The target is the Activator of Hsp90 ATPase homologue 1/2-like C-terminal domain-containing protein from Bacillales.

Target sequence: MEHNTIEQEIFIDAPVQKVWEFVSAPAWWVGENGPDHITIDGNRVVAECKYGRFPVLIETTNAPSSIACRWASSYPGEEPKAGNSTLVEFSLTPENGGTQLKVTESGFAHLDAPESDQIRFFEENSEGWSMMLNVIKDRAQ

Starting minibinder: SNGEFGVYVLLMYLFAKYRMLAERLEEAEEEGEEEEEEELEEEMEVALELIEELLHMMTPEQIRRLIERHGGEPPEVRRLMRRVLREKERQ

The predicted pose of the binder on its target:
Amino acid sequence: MEHNTIEQEIFIDAPVQKVWEFVSAPAWWVGENGPDHITIDGNRVVAECKYGRFPVLIETTNAPSSIACRWASSYPGEEPKAGNSTLVEFSLTPENGGTQLKVTESGFAHLDAPESDQIRFFEENSEGWSMMLNVIKDRAQ
Amino acid sequence: SNGEFGVYVLLMYLFAKYRMLAERLEEAEEEGEEEEEEELEEEMEVALELIEELLHMMTPEQIRRLIERHGGEPPEVRRLMRRVLREKERQ
Repeated sequence: MEHNTIEQEIFIDAPVQKVWEFVSAPAWWVGENGPDHITIDGNRVVAECKYGRFPVLIETTNAPSSIACRWASSYPGEEPKAGNSTLVEFSLTPENGGTQLKVTESGFAHLDAPESDQIRFFEENSEGWSMMLNVIKDRAQ
Repeated sequence: SNGEFGVYVLLMYLFAKYRMLAERLEEAEEEGEEEEEEELEEEMEVALELIEELLHMMTPEQIRRLIERHGGEPPEVRRLMRRVLREKERQ
């Protein structure tokens, strides 16, 4: 389906381990320099900052190569479940002394929302990942 | 700063939160739930304050792009983006 999967990547001139430590932190994208507070119960992480509460479910971790998690990014504060969540995957590949970082976010076409909302959510998050990949690059190099 | 980690993601989260609150407010108004209406309006004002804080961390060029790409946001959010842009362009 068109507008179901975001896929973006960027080359970062930093070792895989450095990039991994950054992107594998639970809910690392929350807050100004990461979350103010994290509660962990098994695979469930709740990151908190002054902007909100961000429940995330960690599904798989293969250090230092990949991490996959679910979040309900378009449904603020909600627990991820069928119909409100997407799957976010980060993949790291060593390349020429640096790291090729790929992010995918999938499942927008399965959200319990009208197609126009699904497309809007897809487009919003696509822009967000584009900016976030550049932020990670700038900070890791 | 433009070095603030996650500003755009947080901004998108708050845009979504404001839309959700606006939908809930419409429902509460239809049902005549006056106490819930007041609570939702307060939450929406707080969300706008946080949106404004994040906008001030962005450059005018970034805000112009937001306005161009997010013309479907509620009027209050769109007015806020334009106001902050005007303030930053005068500096």

All structures and binding outcomes here are model predictions, and experiments might show something different.

The first mutant combines G3N, F5Y and V77I. In the starting binder, loop residue Gly3 grazes target Arg139, Phe5 in helix 1 lies against target Trp28, Trp29, Met132, Val135 and Arg139, and Val77 in helix 4 makes no lasting contact. The mutant is predicted to bind more avidly and becomes the incumbent, the design on which further changes are made. Asn3 meets target Glu32, Tyr5 settles against target Gly31, Gly128, Met131 and Met132, and Ile77 stays unengaged. The added hydroxyl may favor a different seat for the ring, though no single change can be credited.

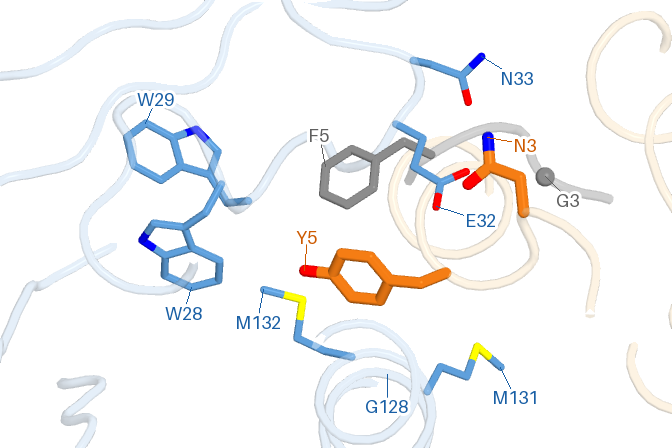
F5Y and G3N, with old side chains in gray, new ones in orange and target residues, including Trp28, Glu32 and Met132, in blue. Throughout, dashed lines are the polar contacts of just the one model drawn; the text goes by what most predictions agree on, which may be fewer bonds.

E4N and Y5F alter binder Glu4, which rests on target Met131, and the neighboring tyrosine. In this mutant, the modelled association is far weaker than in the incumbent. Asn4 turns to target Glu32, while Phe5 returns to target Trp28, Trp29 and Val135. Both positions let go of Met131, which may contribute to the loss.

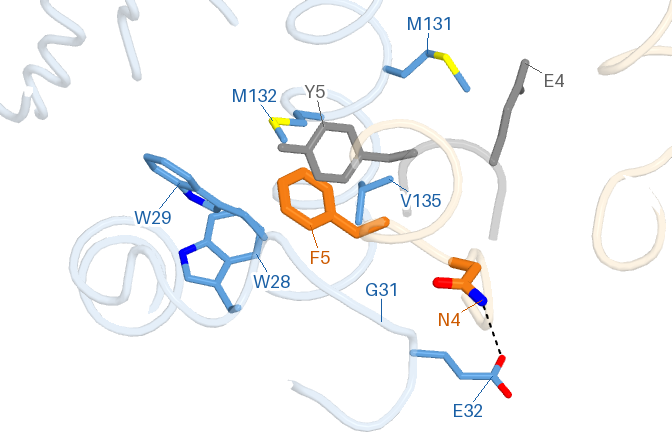
Y5F and E4N beside target Trp28, Trp29, Glu32 and Met131.

V9K replaces a helix 1 valine that only brushes target Trp29, and Q62R a helix 3 glutamine with no steady partner. If the binder takes on both, its engagement is expected to be enhanced, and the pair is kept. Lys9 lies along target Trp71 and hydrogen-bonds to the backbone and side chain of Ser73. Arg62 forms a salt bridge with target Glu127 and touches Met131. Both long side chains seem to reach polar partners that their predecessors could not.

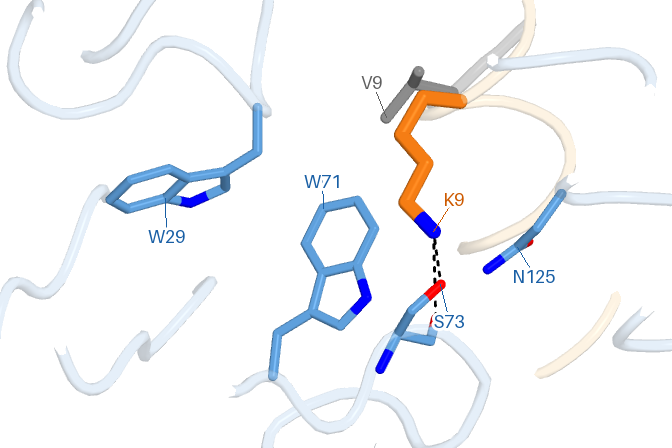
V9K among target Trp29, Trp71, Ser73 and Asn125.

E4L and R69L put leucines in helices 1 and 3, where the incumbent's Glu4 and Arg69 lightly touch target Met131 and Glu127, respectively. Predicted affinity turns out much lower. Leu4 merely skims target Val135 and Leu69 target Glu127, while binder Lys9 loses a hydrogen bond. The changes probably give up useful polarity while burying little hydrophobic surface in return.

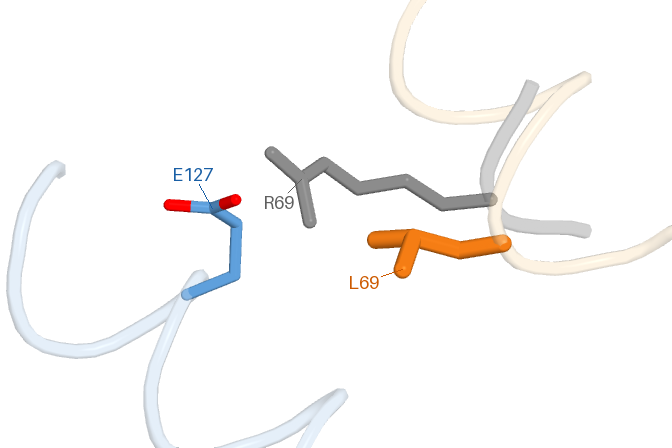
R69L opposite target Glu127.

Y8L and E53R come next. Binder Tyr8 lies along target Glu124, Glu127, Gly128 and Met131 and hydrogen-bonds to the Glu124 backbone. Glu53, in helix 2, pairs with target Lys50 and hydrogen-bonds to Tyr51. The mutant's computed affinity decreases sharply, and no reliable bound arrangement emerges. Leucine lacks the tyrosine's hydroxyl, and arginine would face a like charge, so either could be responsible.

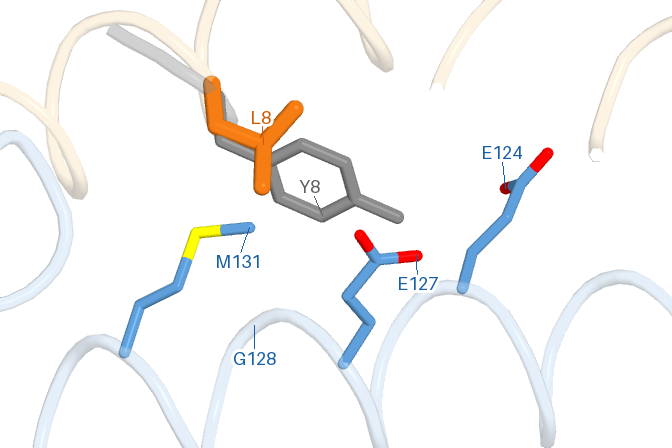
Y8L overlaid on the incumbent's pose, near target Glu124, Glu127, Gly128 and Met131.

G6T adds a side chain in helix 1, where glycine scarcely reaches target Val30 and Gly31. The mutant is predicted to bind more avidly than the incumbent and replaces it. Thr6 fits against both residues and hydrogen-bonds to the Gly31 backbone. A small polar group appears to suit this target loop well enough to outweigh a few contacts lost nearby.

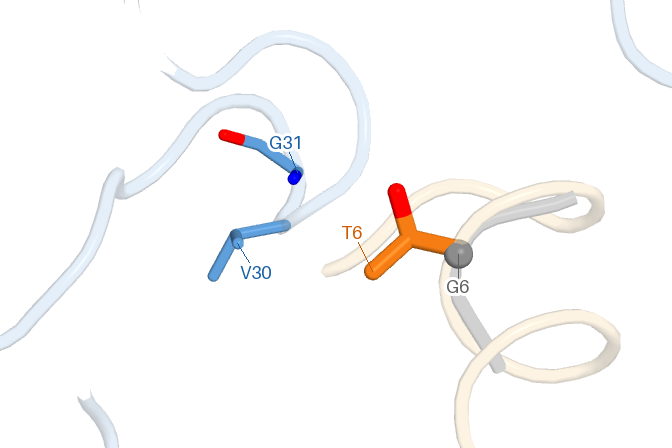
G6T beside target Val30 and Gly31.

Y13S shortens a helix 1 tyrosine that covers target Gly52, Phe54 and Pro76 and hydrogen-bonds to the Arg53 backbone. In this mutant, the predicted association is about as strong as in the incumbent, which stays. Ser13 retains only Phe54, but binder Leu14 gains target Tyr51 and binder Lys9 recovers its bond to the side chain of target Ser73. These gains may offset the missing ring.

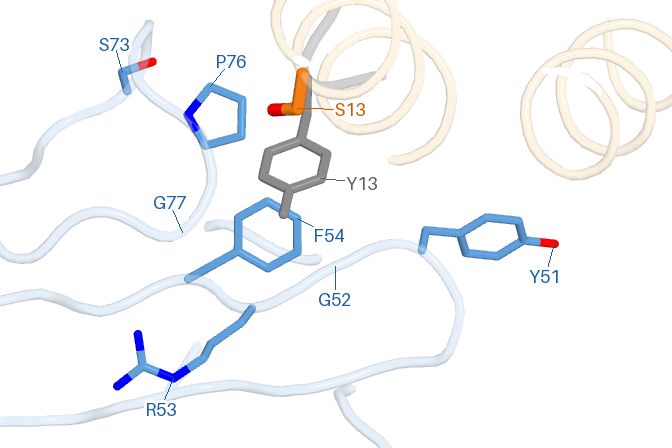
Y13S with target Gly52, Arg53, Phe54 and Pro76.

The same Y13S is now paired with H70N, which replaces a binder loop histidine in glancing contact with target Glu124. With both, engagement is expected to be enhanced, and this mutant becomes the incumbent. Ser13 again touches target Phe54 and Leu14 target Tyr51, while Asn70 has no stable partner. Since Y13S alone is neutral, the comparison points to H70N, at least alongside serine, but the contacts do not explain the benefit.

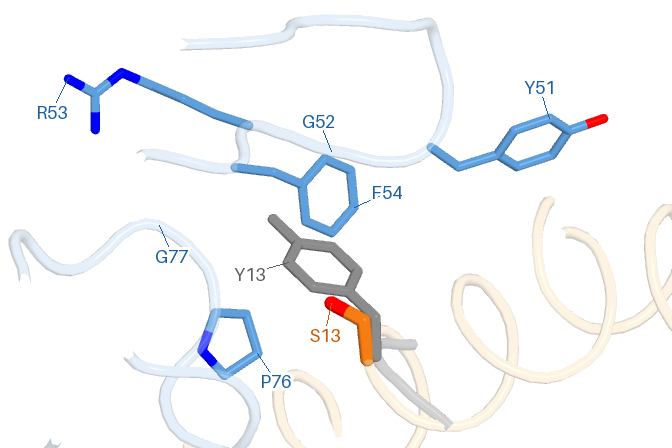
Y13S in the double mutant, near target Tyr51, Phe54 and Pro76.

Y5F, L10K and R62Q are made together. At this stage binder Tyr5 contacts target Trp28, Gly128, Met131 and Met132, Leu10 in helix 1 sits against target Tyr51 and Phe54, and Arg62 pairs with target Glu127. Computed affinity turns out far lower. The binder shifts, with Phe5 moving toward target Trp71 and Asn125, Lys10 losing target Phe54, and Gln62 forfeiting the salt bridge. Placing a charge on an aromatic patch may be costly, but the three effects cannot be separated.

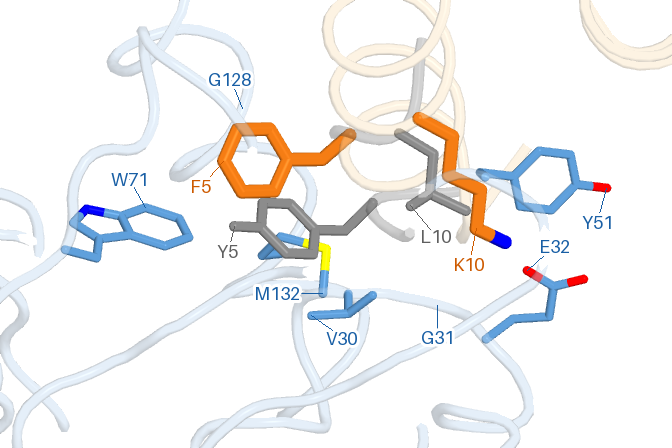
Y5F and L10K with target Tyr51, Trp71, Gly128 and Met132.

Y5F and S13Y restore starting residues in place of that same Tyr5 and of Ser13, which touches target Phe54. The mutant's predicted affinity decreases greatly. The binder shifts again, Phe5 moving toward target Trp71, Asn125 and Trp129 as Tyr13 spreads over the region around target Tyr51 and Pro76. Every mutant carrying Y5F has fared badly, which suggests that the hydroxyl helps position helix 1, although the change is never made alone.

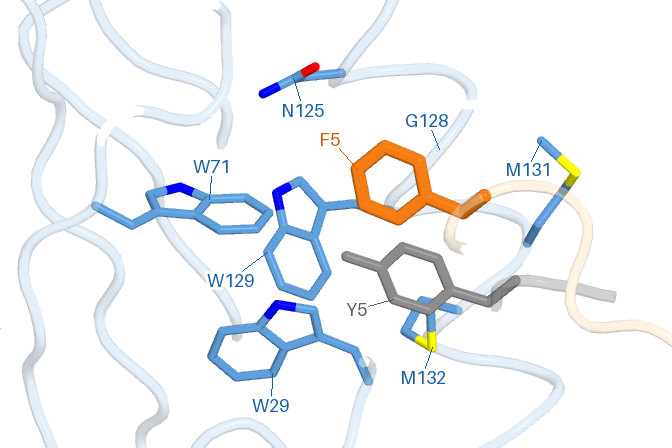
Y5F among target Trp71, Asn125, Gly128, Trp129 and Met132.

K9L exchanges the binder lysine that contacts target Trp71 and Ser73. If the binder takes on this change, its engagement is expected to be severely impaired. The mutant cannot be placed on the target with confidence. Leucine offers hydrocarbon but has neither lysine's reach nor its amino group, so the polar tip probably matters.

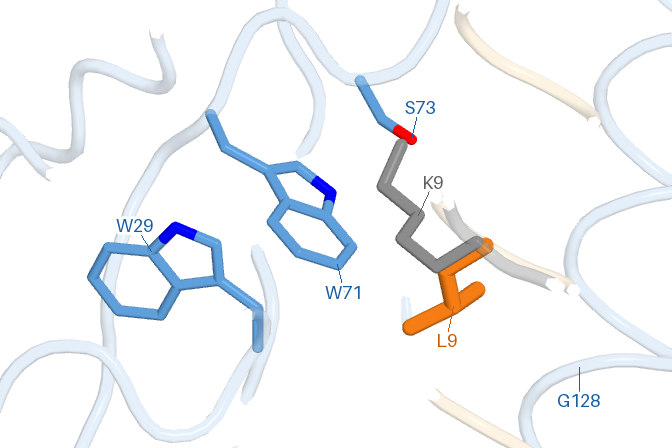
K9L overlaid on the incumbent's pose, near target Trp29, Trp71 and Ser73.

L50V trims a helix 2 leucine that leans on target Lys50 and Tyr51. In this mutant, the modelled association is much weaker than in the incumbent. Val50 keeps only Tyr51, and helix 1 also suffers: Tyr5, Ser13 and Leu14 lose target Trp28, Phe54 and Tyr51, respectively. Leucine's length may brace the wider interface, and valine is also less suited to a helix.

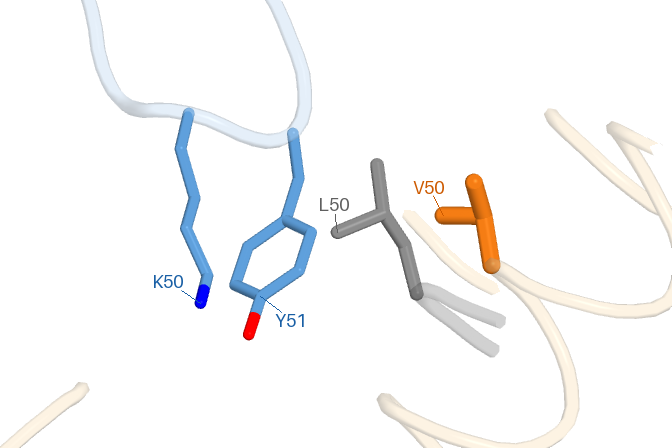
L50V beside target Lys50 and Tyr51.

Y5D puts aspartate where the binder's ring lies among target Trp28, Gly128, Met131 and Met132. Predicted affinity following the change is far lower, and no dependable pose is found. A short carboxylate would leave this largely nonpolar site unfilled and would be costly to strip of water.

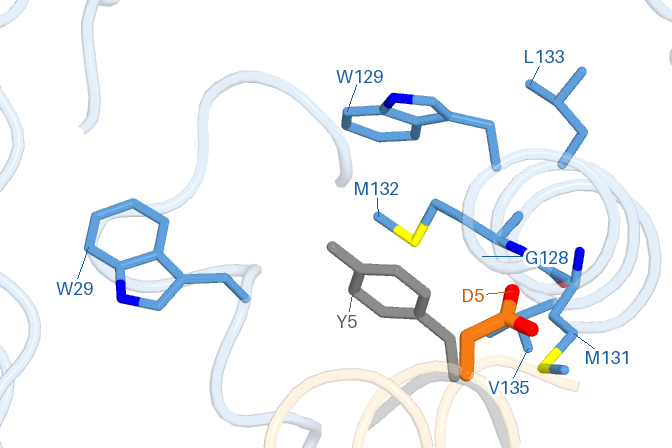
Y5D overlaid on the incumbent's pose, near target Trp29, Gly128, Met131 and Met132.

A16I enlarges a helix 1 alanine resting on target Pro76. The mutant's computed affinity decreases. Ile16 additionally reaches target Ser74 and Phe121, but binder Lys17 loses its own contact with Pro76. The branched side chain may crowd a place where alanine lets the helix lie close.

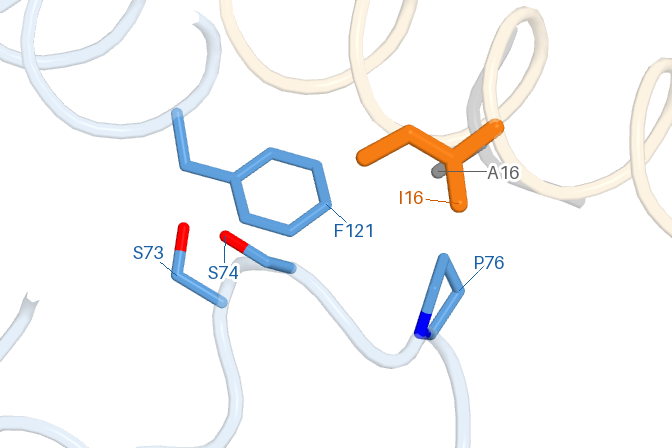
A16I with target Ser73, Ser74, Pro76 and Phe121.

M12K introduces a charge where helix 1 methionine lies against target Glu124. With this change, engagement is expected to be greatly impaired. Lys12 does form a salt bridge with Glu124, but binder Asn3 loses target Val135, and Glu4 and Tyr5 lose target Met131. The new ion pair apparently fails to repay the lost packing.

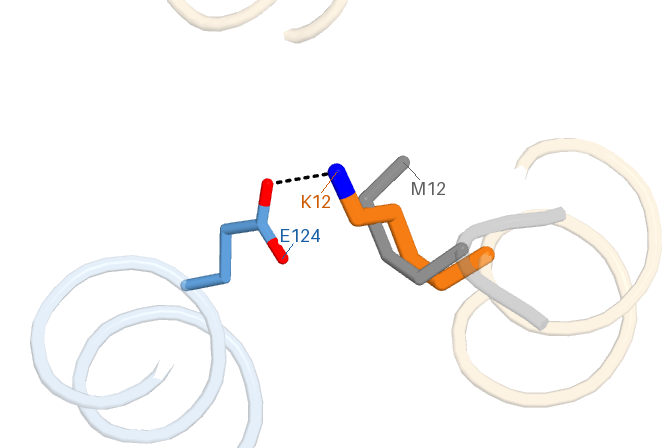
M12K opposite target Glu124.

S13L places leucine where the binder's serine touches target Phe54. The mutant is predicted to bind less avidly than the incumbent. Leu13 keeps Phe54 and adds target Pro76, so the contacts alone do not explain the decline. Nor does size, since the larger tyrosine earlier matched serine. The position may prefer a side chain with some polarity.

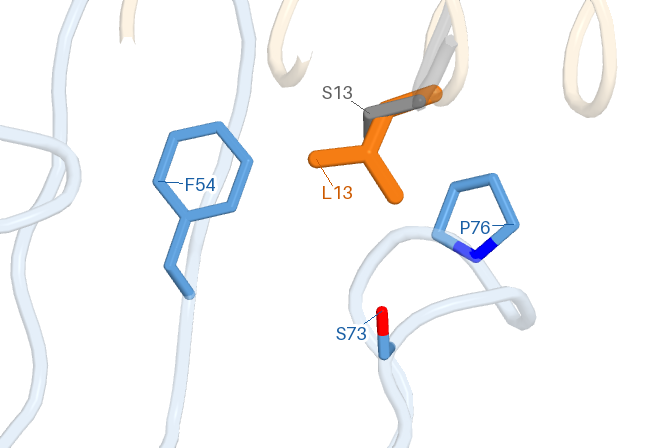
S13L near target Phe54, Ser73 and Pro76.

The best design overall carries G3N, F5Y, G6T, V9K, Y13S, Q62R, H70N and V77I. It is predicted to bind far better than the starting binder, through a confidently modelled interface.

Final sequence: SNNEYTVYKLLMSLFAKYRMLAERLEEAEEEGEEEEEEELEEEMEVALELIEELLHMMTPERIRRLIERNGGEPPEIRRLMRRVLREKERQ

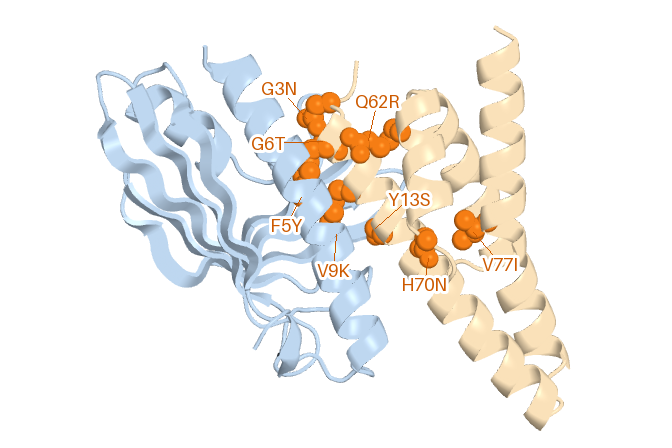
The final complex, with the target in pale blue, the binder in pale orange and side chains that differ from the start as orange spheres.

The predictions favor a binder whose first helix combines close packing with well-placed hydrogen bonds. Single changes support tyrosine at position 5 against target Gly128, Met131 and Met132, threonine at 6 on the backbone of target Gly31, and lysine at 9 reaching along target Trp71 to Ser73. They also support methionine at 12, a small alanine at 16 and, in helix 2, leucine at 50 over target Lys50 and Tyr51. Position 13 accepts serine or tyrosine, and asparagine at 70 helps alongside the serine. Evidence from combined changes is less direct, but favors keeping binder Tyr8 along the target helix, Leu10 on target Tyr51 and Phe54, Glu53 opposite target Lys50, and the helix 3 arginines around target Glu127.

The predictions disfavor aspartate at 5, and probably phenylalanine too, as well as leucine at 9 or 13, lysine at 12, isoleucine at 16 and valine at 50. On this surface, an extra contact or salt bridge is no assurance of better predicted binding when it comes at the expense of the packing along helix 1.